A binder for the autoproteolytic subunit of bacterial DNA polymerase V faces a chemically mixed site. Exposed strand edges offer backbone hydrogen bonds, while aromatic, aliphatic and charged side chains lie close together. Whatever the binder covers must trade its contacts with water for contacts with protein.

Target sequence: MIETSIPAGFPSPADDYTAARLDLNQKFLKNPTACFFARVTGRSMEGAGIFDGDYLLIDRSIEARHNDIVVAVIAGEFTVKRLFRRNGRCALVPENPEFPEIEISPEADDTWIWGVVTSVHRSVRG

Starting minibinder: SVTIIFNLGDIMVEVESENIDGEDWLTFRISSPDLPPATYRVDAKPEELFRLMEKYVREYLANN

This is the structural model for those sequences.
């Protein structure tokens, strides 16, 4: 066997490797233009050309505007919707008539926008 | 619903958030080409995503 037990009190190579390799502050806090991906499950955005299994590119540095497609938290779940924000009304709108709109209320703290979708990606080779 | 995907070098983290029976749960599925995948599931609100991701990625690397 190549690997042997390391005596107690010695830092292992895995501990040193972990500390040197991971800097989440640099990845997320010091890079405000970092983009994220999300994979879609469900059909609520089919009218916008977003289908089950599609990938979204998300930018959290952009302030959401009326008609943006956003990833939001709704009652503890991440979802994708279109933002309606006009005439004092704010709502998360599905692009599928089978699904309900969800109003964003200033008093509710369980519904908020996580990030703005900037592109949709789909593999055509399976 | 959507699963949020983070690429941290060669580590990929997939995060799902669910509400089950009134409790919020976060699931972190962590994988890399060189290590076996791992799943971490915790009762936590989605606002805690980045803090918990950092915790579980460090744990994943430390255990492998």
């Amino acid at each position: 066997m190549i690997e042997t037990s390391i005596p107690a009190g010695f830092p292992s190579p895995a501990d040193d490797y972990t500390a040197a390799r991971l800097d989440l502050n640099q990845k997320f806090l010091k890079n405000p233009t970092a983009c994220f991906f999300a994979r879609v499950t469900g059909r609520s955005m089919e009218g916008a050309g977003i289908f089950d299994g599609d990938y979204l590119l998300i930018d959290r540095s952009i302030e959401a505007r009326h008609n943006d497609i956003v990833v939001a938290v709704i009652a503890g779940e991440f979802t994708v919707k279109r933002l309606f924000r006009r005439n004092g009304r704010c709502a998360l709108v599905p692009e599928n008539p089978e699904f309900p709109e969800i109003e964003i209320s200033p008093e509710a703290d369980d519904t908020w926008i996580w990030g703005v979708v900037t592109s949709v990606h789909r593999s055509v080779r399976g | 619903s959507v699963t949020i995907i983070f690429n941290l070098g060669d580590i990929m983290v997939e995060v799902e958030s669910e509400n089950i029976d009134g409790e919020d749960w976060l699931t972190f599925r962590i994988s890399s080409p060189d290590l076996p995948p791992a799943t971490y599931r915790v009762d936590a609100k989605p606002e805690e995503l980045f803090r918990l991701m950092e915790k579980y990625v460090r744990e994943y690397l430390a255990n492998n």

All structures and binding effects here come from computation rather than experiment. The binder's first strand pairs with the backbone of target F37, R39, T41 and F78, and its second strand and helix add further contacts. Each candidate carries replacements in the parent, the best binder so far.

The first candidate carries S17R in the second strand, where serine hydrogen-bonds to the backbone of target G76 and touches F78. Predicted binding is reduced. Arginine keeps both contacts and also rests against G76 and E77, so confining a long, charged side chain may cost more than it returns.

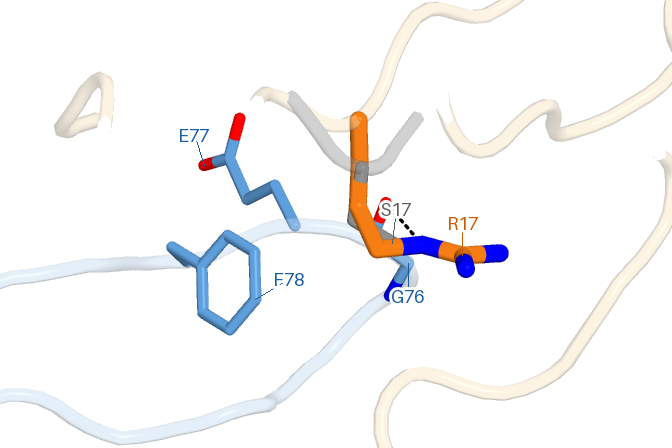
S17R near target G76, E77 and F78, with the old side chain gray, the new one orange and target residues blue. Dashes in these pictures mark polar contacts in a single prediction; some don't hold up in repeat predictions, and the text doesn't count them.

S1E and V15M come together. Binder S1 pairs with target T41 and touches E77, while second-strand V15 grazes F78. The combination reduces predicted binding. E1 keeps the backbone bond but lies near the like charge of E77, and M15 finds no lasting contact. Repulsion is plausible, though neither replacement is tested alone.

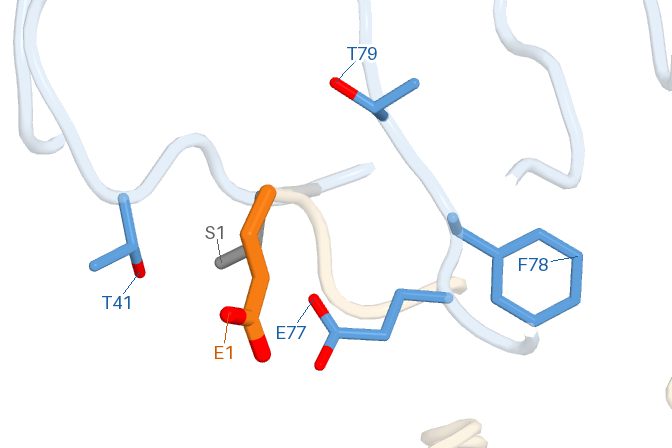
S1E beside target T41, E77, F78 and T79.

Next are L8E and E18Q. First-strand L8 lies against target L24 and F28, and second-strand E18 skims G76. Predicted binding is improved, and this candidate becomes the parent. The binder shifts, leaving E8 just brushing target N25 while Q18 forms a backbone hydrogen bond with G76. That bond may outweigh the lost nonpolar contacts, but the credit cannot be divided.

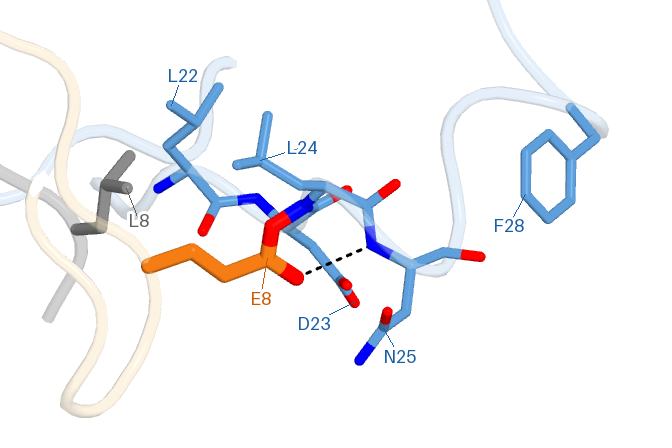
L8E near target L24, N25 and F28.

F50Y adds a hydroxyl to a helix residue nestled against target F36, R60 and W114. The result is reduced predicted binding. In a shifted pose, tyrosine hydrogen-bonds to R60 but leaves both aromatic partners, apparently a poor exchange.

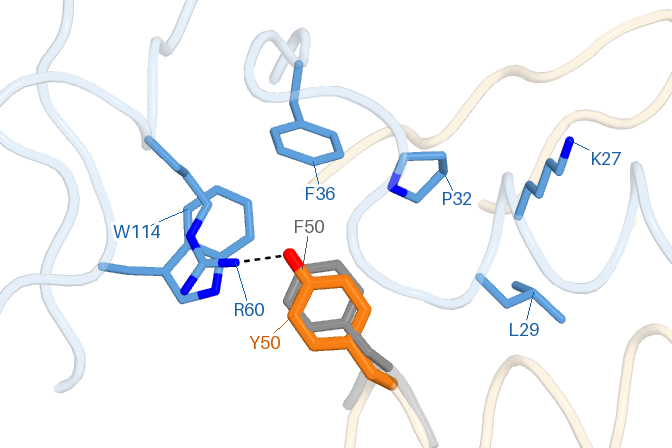
F50Y among target F36, R60 and W114.

E47K and F50E change that same phenylalanine and a helix glutamate that touches target W112. Predicted binding is again reduced. K47 stays on W112, while E50 forms a salt bridge with R60 and loses F36 and W114. As with tyrosine, a polar bond seems not to repay lost aromatic packing, although E47K may contribute.

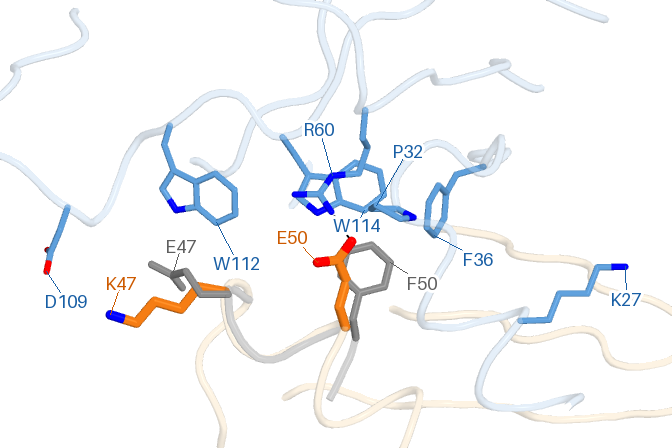
F50E and E47K with target F36, R60, W112 and W114.

P46I replaces a helix proline resting on target V73, G76 and F78. Predicted binding is essentially unchanged, so the parent stays. Isoleucine keeps these partners and adds E77, but the binder shifts and loses contacts at its S1 and Q18, perhaps cancelling any gain.

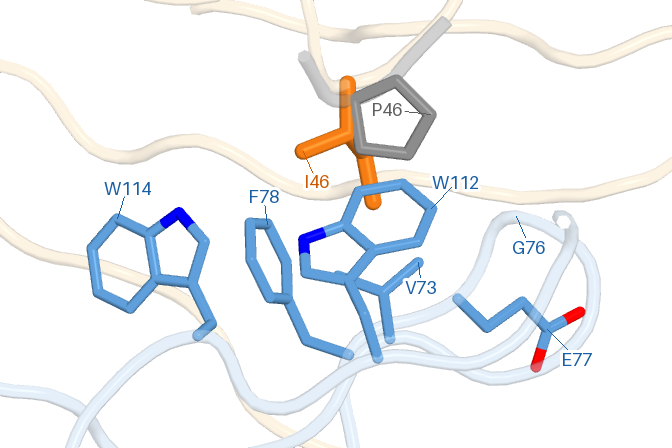
P46I against target V73, G76, E77 and F78.

I4E and I5V alter the first strand. I4 touches target F78 and W114; I5 pairs with F37 and contacts A38 and Y55. Predicted binding is greatly reduced, and no reliable bound arrangement emerges. Burying a charge among aromatic rings is the likelier cause, though the valine's effect is not isolated.

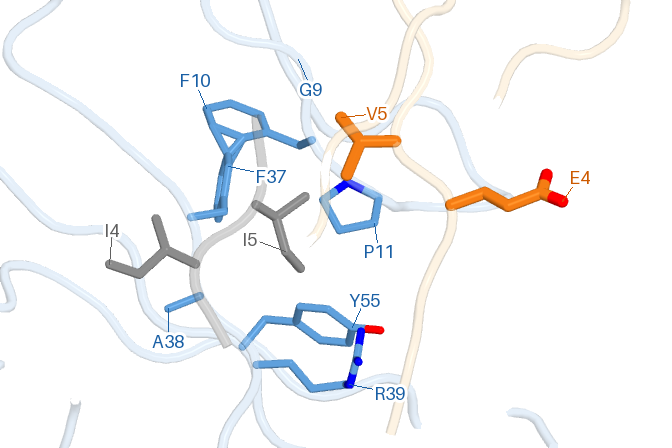
I5V and I4E laid onto the parent's pose, with target F37, A38, R39 and Y55.

I5F alone puts a ring where isoleucine meets target F37, A38 and Y55. This reduces predicted binding. Phenylalanine retains every contact and adds R39 as the binder shifts, so the contacts do not explain the loss.

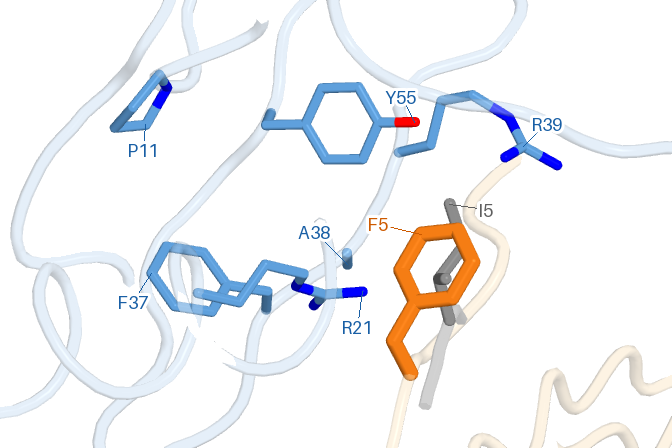
I5F with target F37, A38, R39 and Y55.

V13I enlarges a second-strand residue with no persistent target contact. Predicted binding stays about the same, and the replacement is not kept. Isoleucine also lacks a partner, which may be why, although a shift brings binder F6 and M53 against target F28.

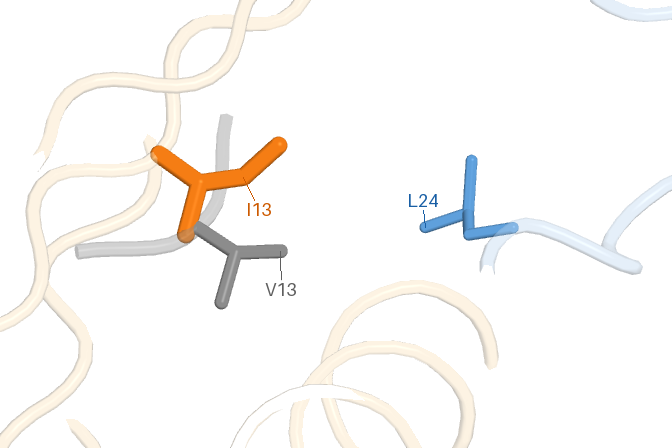
V13I with target L24.

R58I removes a charge from the helix, at a position that makes no regular target contact in this parent. It leaves predicted binding effectively unchanged. Isoleucine does not engage the target either, suggesting that this position matters little, and arginine is retained.

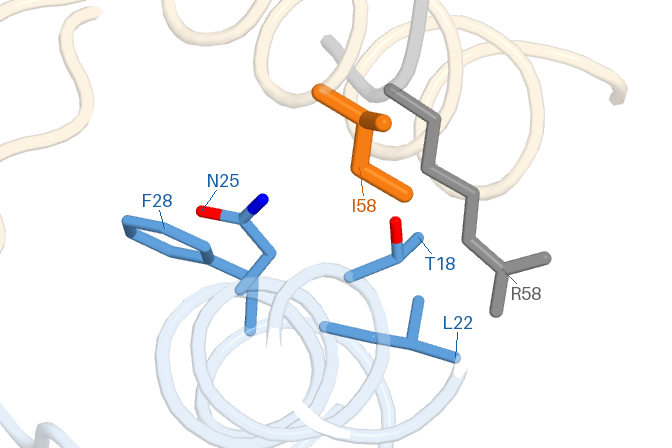
R58I with target T18, L22, N25 and F28.

F6K and E47R replace a first-strand ring touching target F36 and the helix glutamate on W112. Predicted binding is improved, giving a new parent. In the shifted complex, K6 still lies along F36 and hydrogen-bonds to the backbone of target P32, T33 and C35. R47 keeps W112 and gains a salt bridge with target D109. Either or both may help, since each adds polar bonds while preserving its packing, unlike the replacements at position 50.

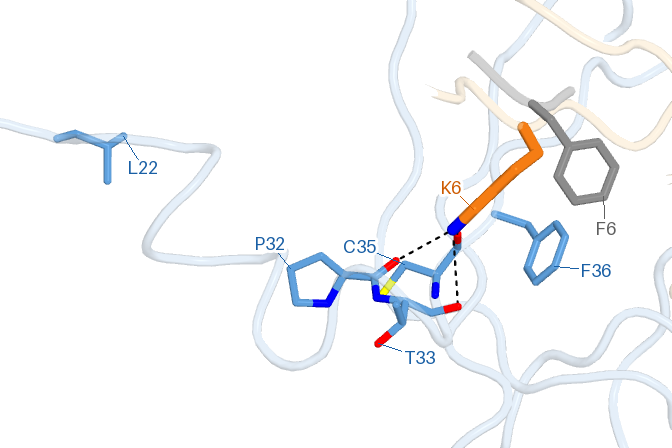
F6K with target P32, T33, C35 and F36.

In the candidate with S1V and I4Y, the original serine pairs with target T41 and touches E77, while the isoleucine sits among F36, F78 and W114. Predicted binding is sharply reduced. The binder can no longer be placed with confidence. Tyrosine may be too bulky or polar for this space, but S1V could share the blame.

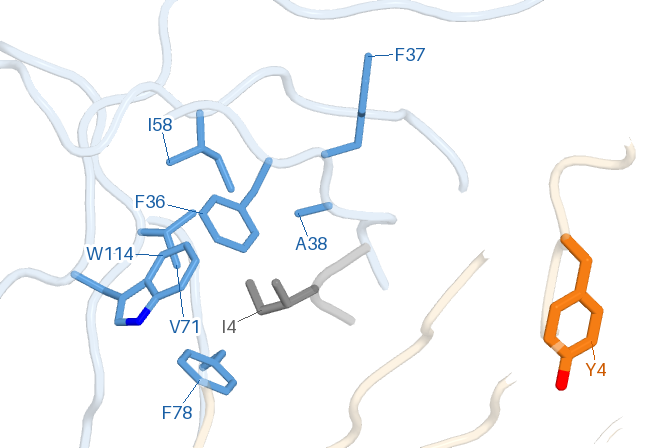
I4Y laid onto the parent's pose, with target F36, F78 and W114.

V2H is combined with K6S. First-strand V2 pairs with target F78 and fits among A38, V40, V71, F78, T79 and V80; K6 holds its three backbone partners and F36. Here predicted binding is greatly reduced, with no dependable model of the complex. Histidine may crowd a largely nonpolar pocket, and serine is probably too short to reproduce lysine's bonds.

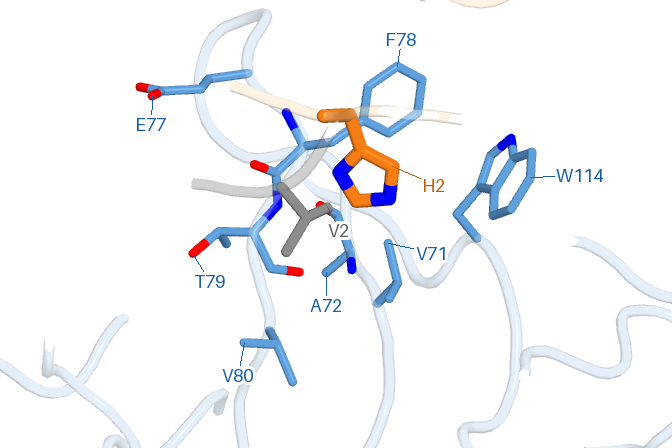
V2H laid onto the parent's pose, with target V71, F78, T79 and V80.

L49F enlarges a helix leucine that touches target F78. Predicted binding is about unchanged, and the parent stands. The ring reaches F36 and W114 as well, suggesting room for a larger group but little reward for it.

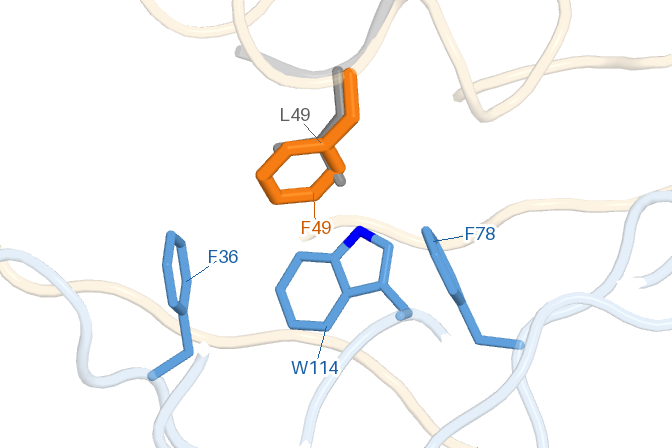
L49F among target F36, F78 and W114.

S17A removes the hydroxyl from the serine that bonds to target G76 and lies on F78. Predicted binding is improved, and alanine is carried forward. It keeps the F78 contact without the hydrogen bond. That bond may not have repaid the cost of stripping water from the hydroxyl.

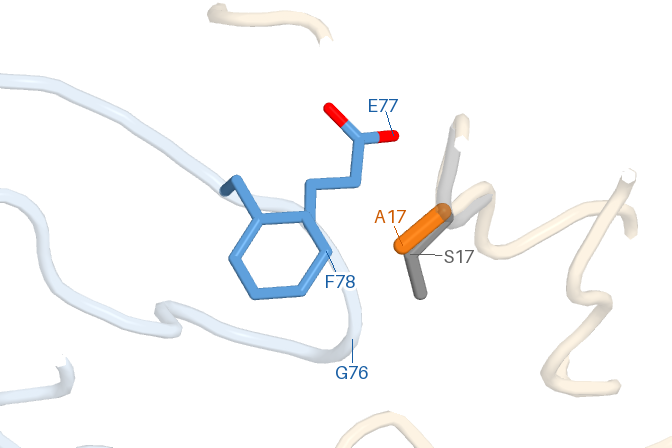
S17A beside target G76, E77 and F78.

T3N and A17N replace a first-strand threonine paired with target R39 and the new alanine on F78. A large reduction in predicted binding follows. N3 keeps the backbone pairing, while N17 bonds to G76 but loses F78. This fits a preference for a small nonpolar residue at 17, though asparagine at 3 may also weaken the strand.

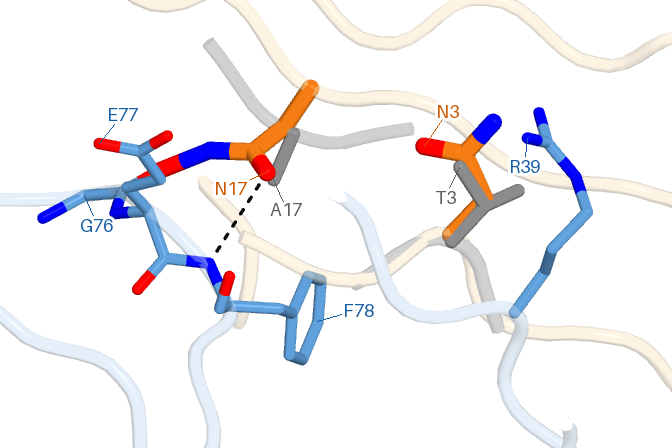
A17N and T3N with target R39, G76, E77 and F78.

V2A and R47M shorten the pocket valine and replace the arginine that meets target D109 and W112. Predicted binding is strongly reduced. Alanine keeps its backbone bond to F78 but none of the pocket packing, and methionine trades both partners for target T111. An underfilled pocket and a missing salt bridge could each contribute.

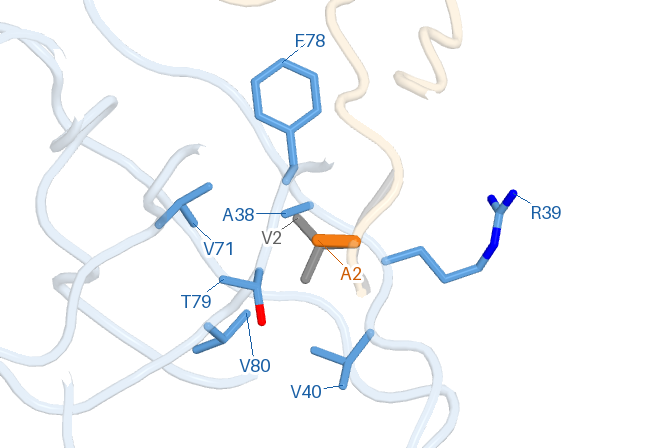
V2A with target A38, V40, V71, F78 and V80.

V2K changes only the valine enclosed by target A38, V40, V71 and F78 through V80. Predicted binding is greatly reduced, and the binder's placement becomes uncertain. The pocket probably cannot accommodate lysine's length or compensate its charge.

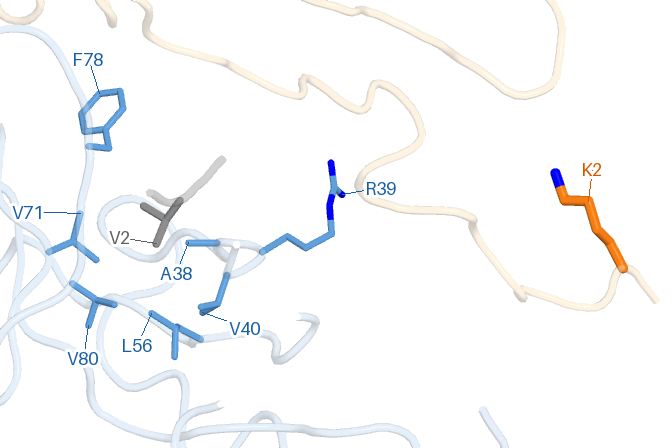
V2K laid onto the parent's pose, with target A38, V40, V71, F78 and V80.

The best design is therefore the S17A candidate, which also carries F6K, L8E, E18Q and E47R. Its predicted binding is greatly improved over the start, and its interface is modelled with confidence.

Final sequence: SVTIIKNEGDIMVEVEAQNIDGEDWLTFRISSPDLPPATYRVDAKPRELFRLMEKYVREYLANN

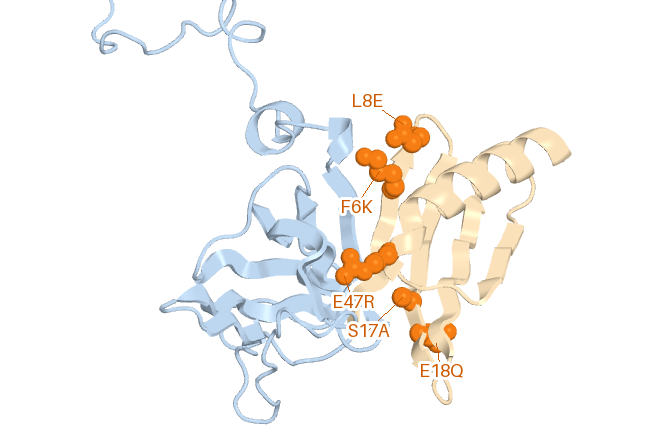
The final complex, with the target pale blue, the binder pale orange and side chains that differ from the start as orange spheres.

The predictions favor a binder whose first strand pairs with the target's backbone and presents compact, branched nonpolar side chains: valine at 2 in the pocket around target V71, isoleucine at 4 among F36, F78 and W114, and isoleucine at 5 on F37 and Y55. Around this strand they favor alanine at 17 and phenylalanine at 50, while 46 and 49 tolerate the larger nonpolar residues tried. Lysine at 6, reaching target backbone carbonyls, and arginine at 47, reaching target D109, are favored as a pair, as are binder E8 and Q18.

The modelled results argue against charge or a marked size change at 2 and 4, a ring at 5, larger polar residues at 17, and possibly an acid near target E77, though several of these lessons rest on paired replacements. They also disfavor gaining a hydrogen bond or salt bridge at the expense of contact with the target's aromatic rings.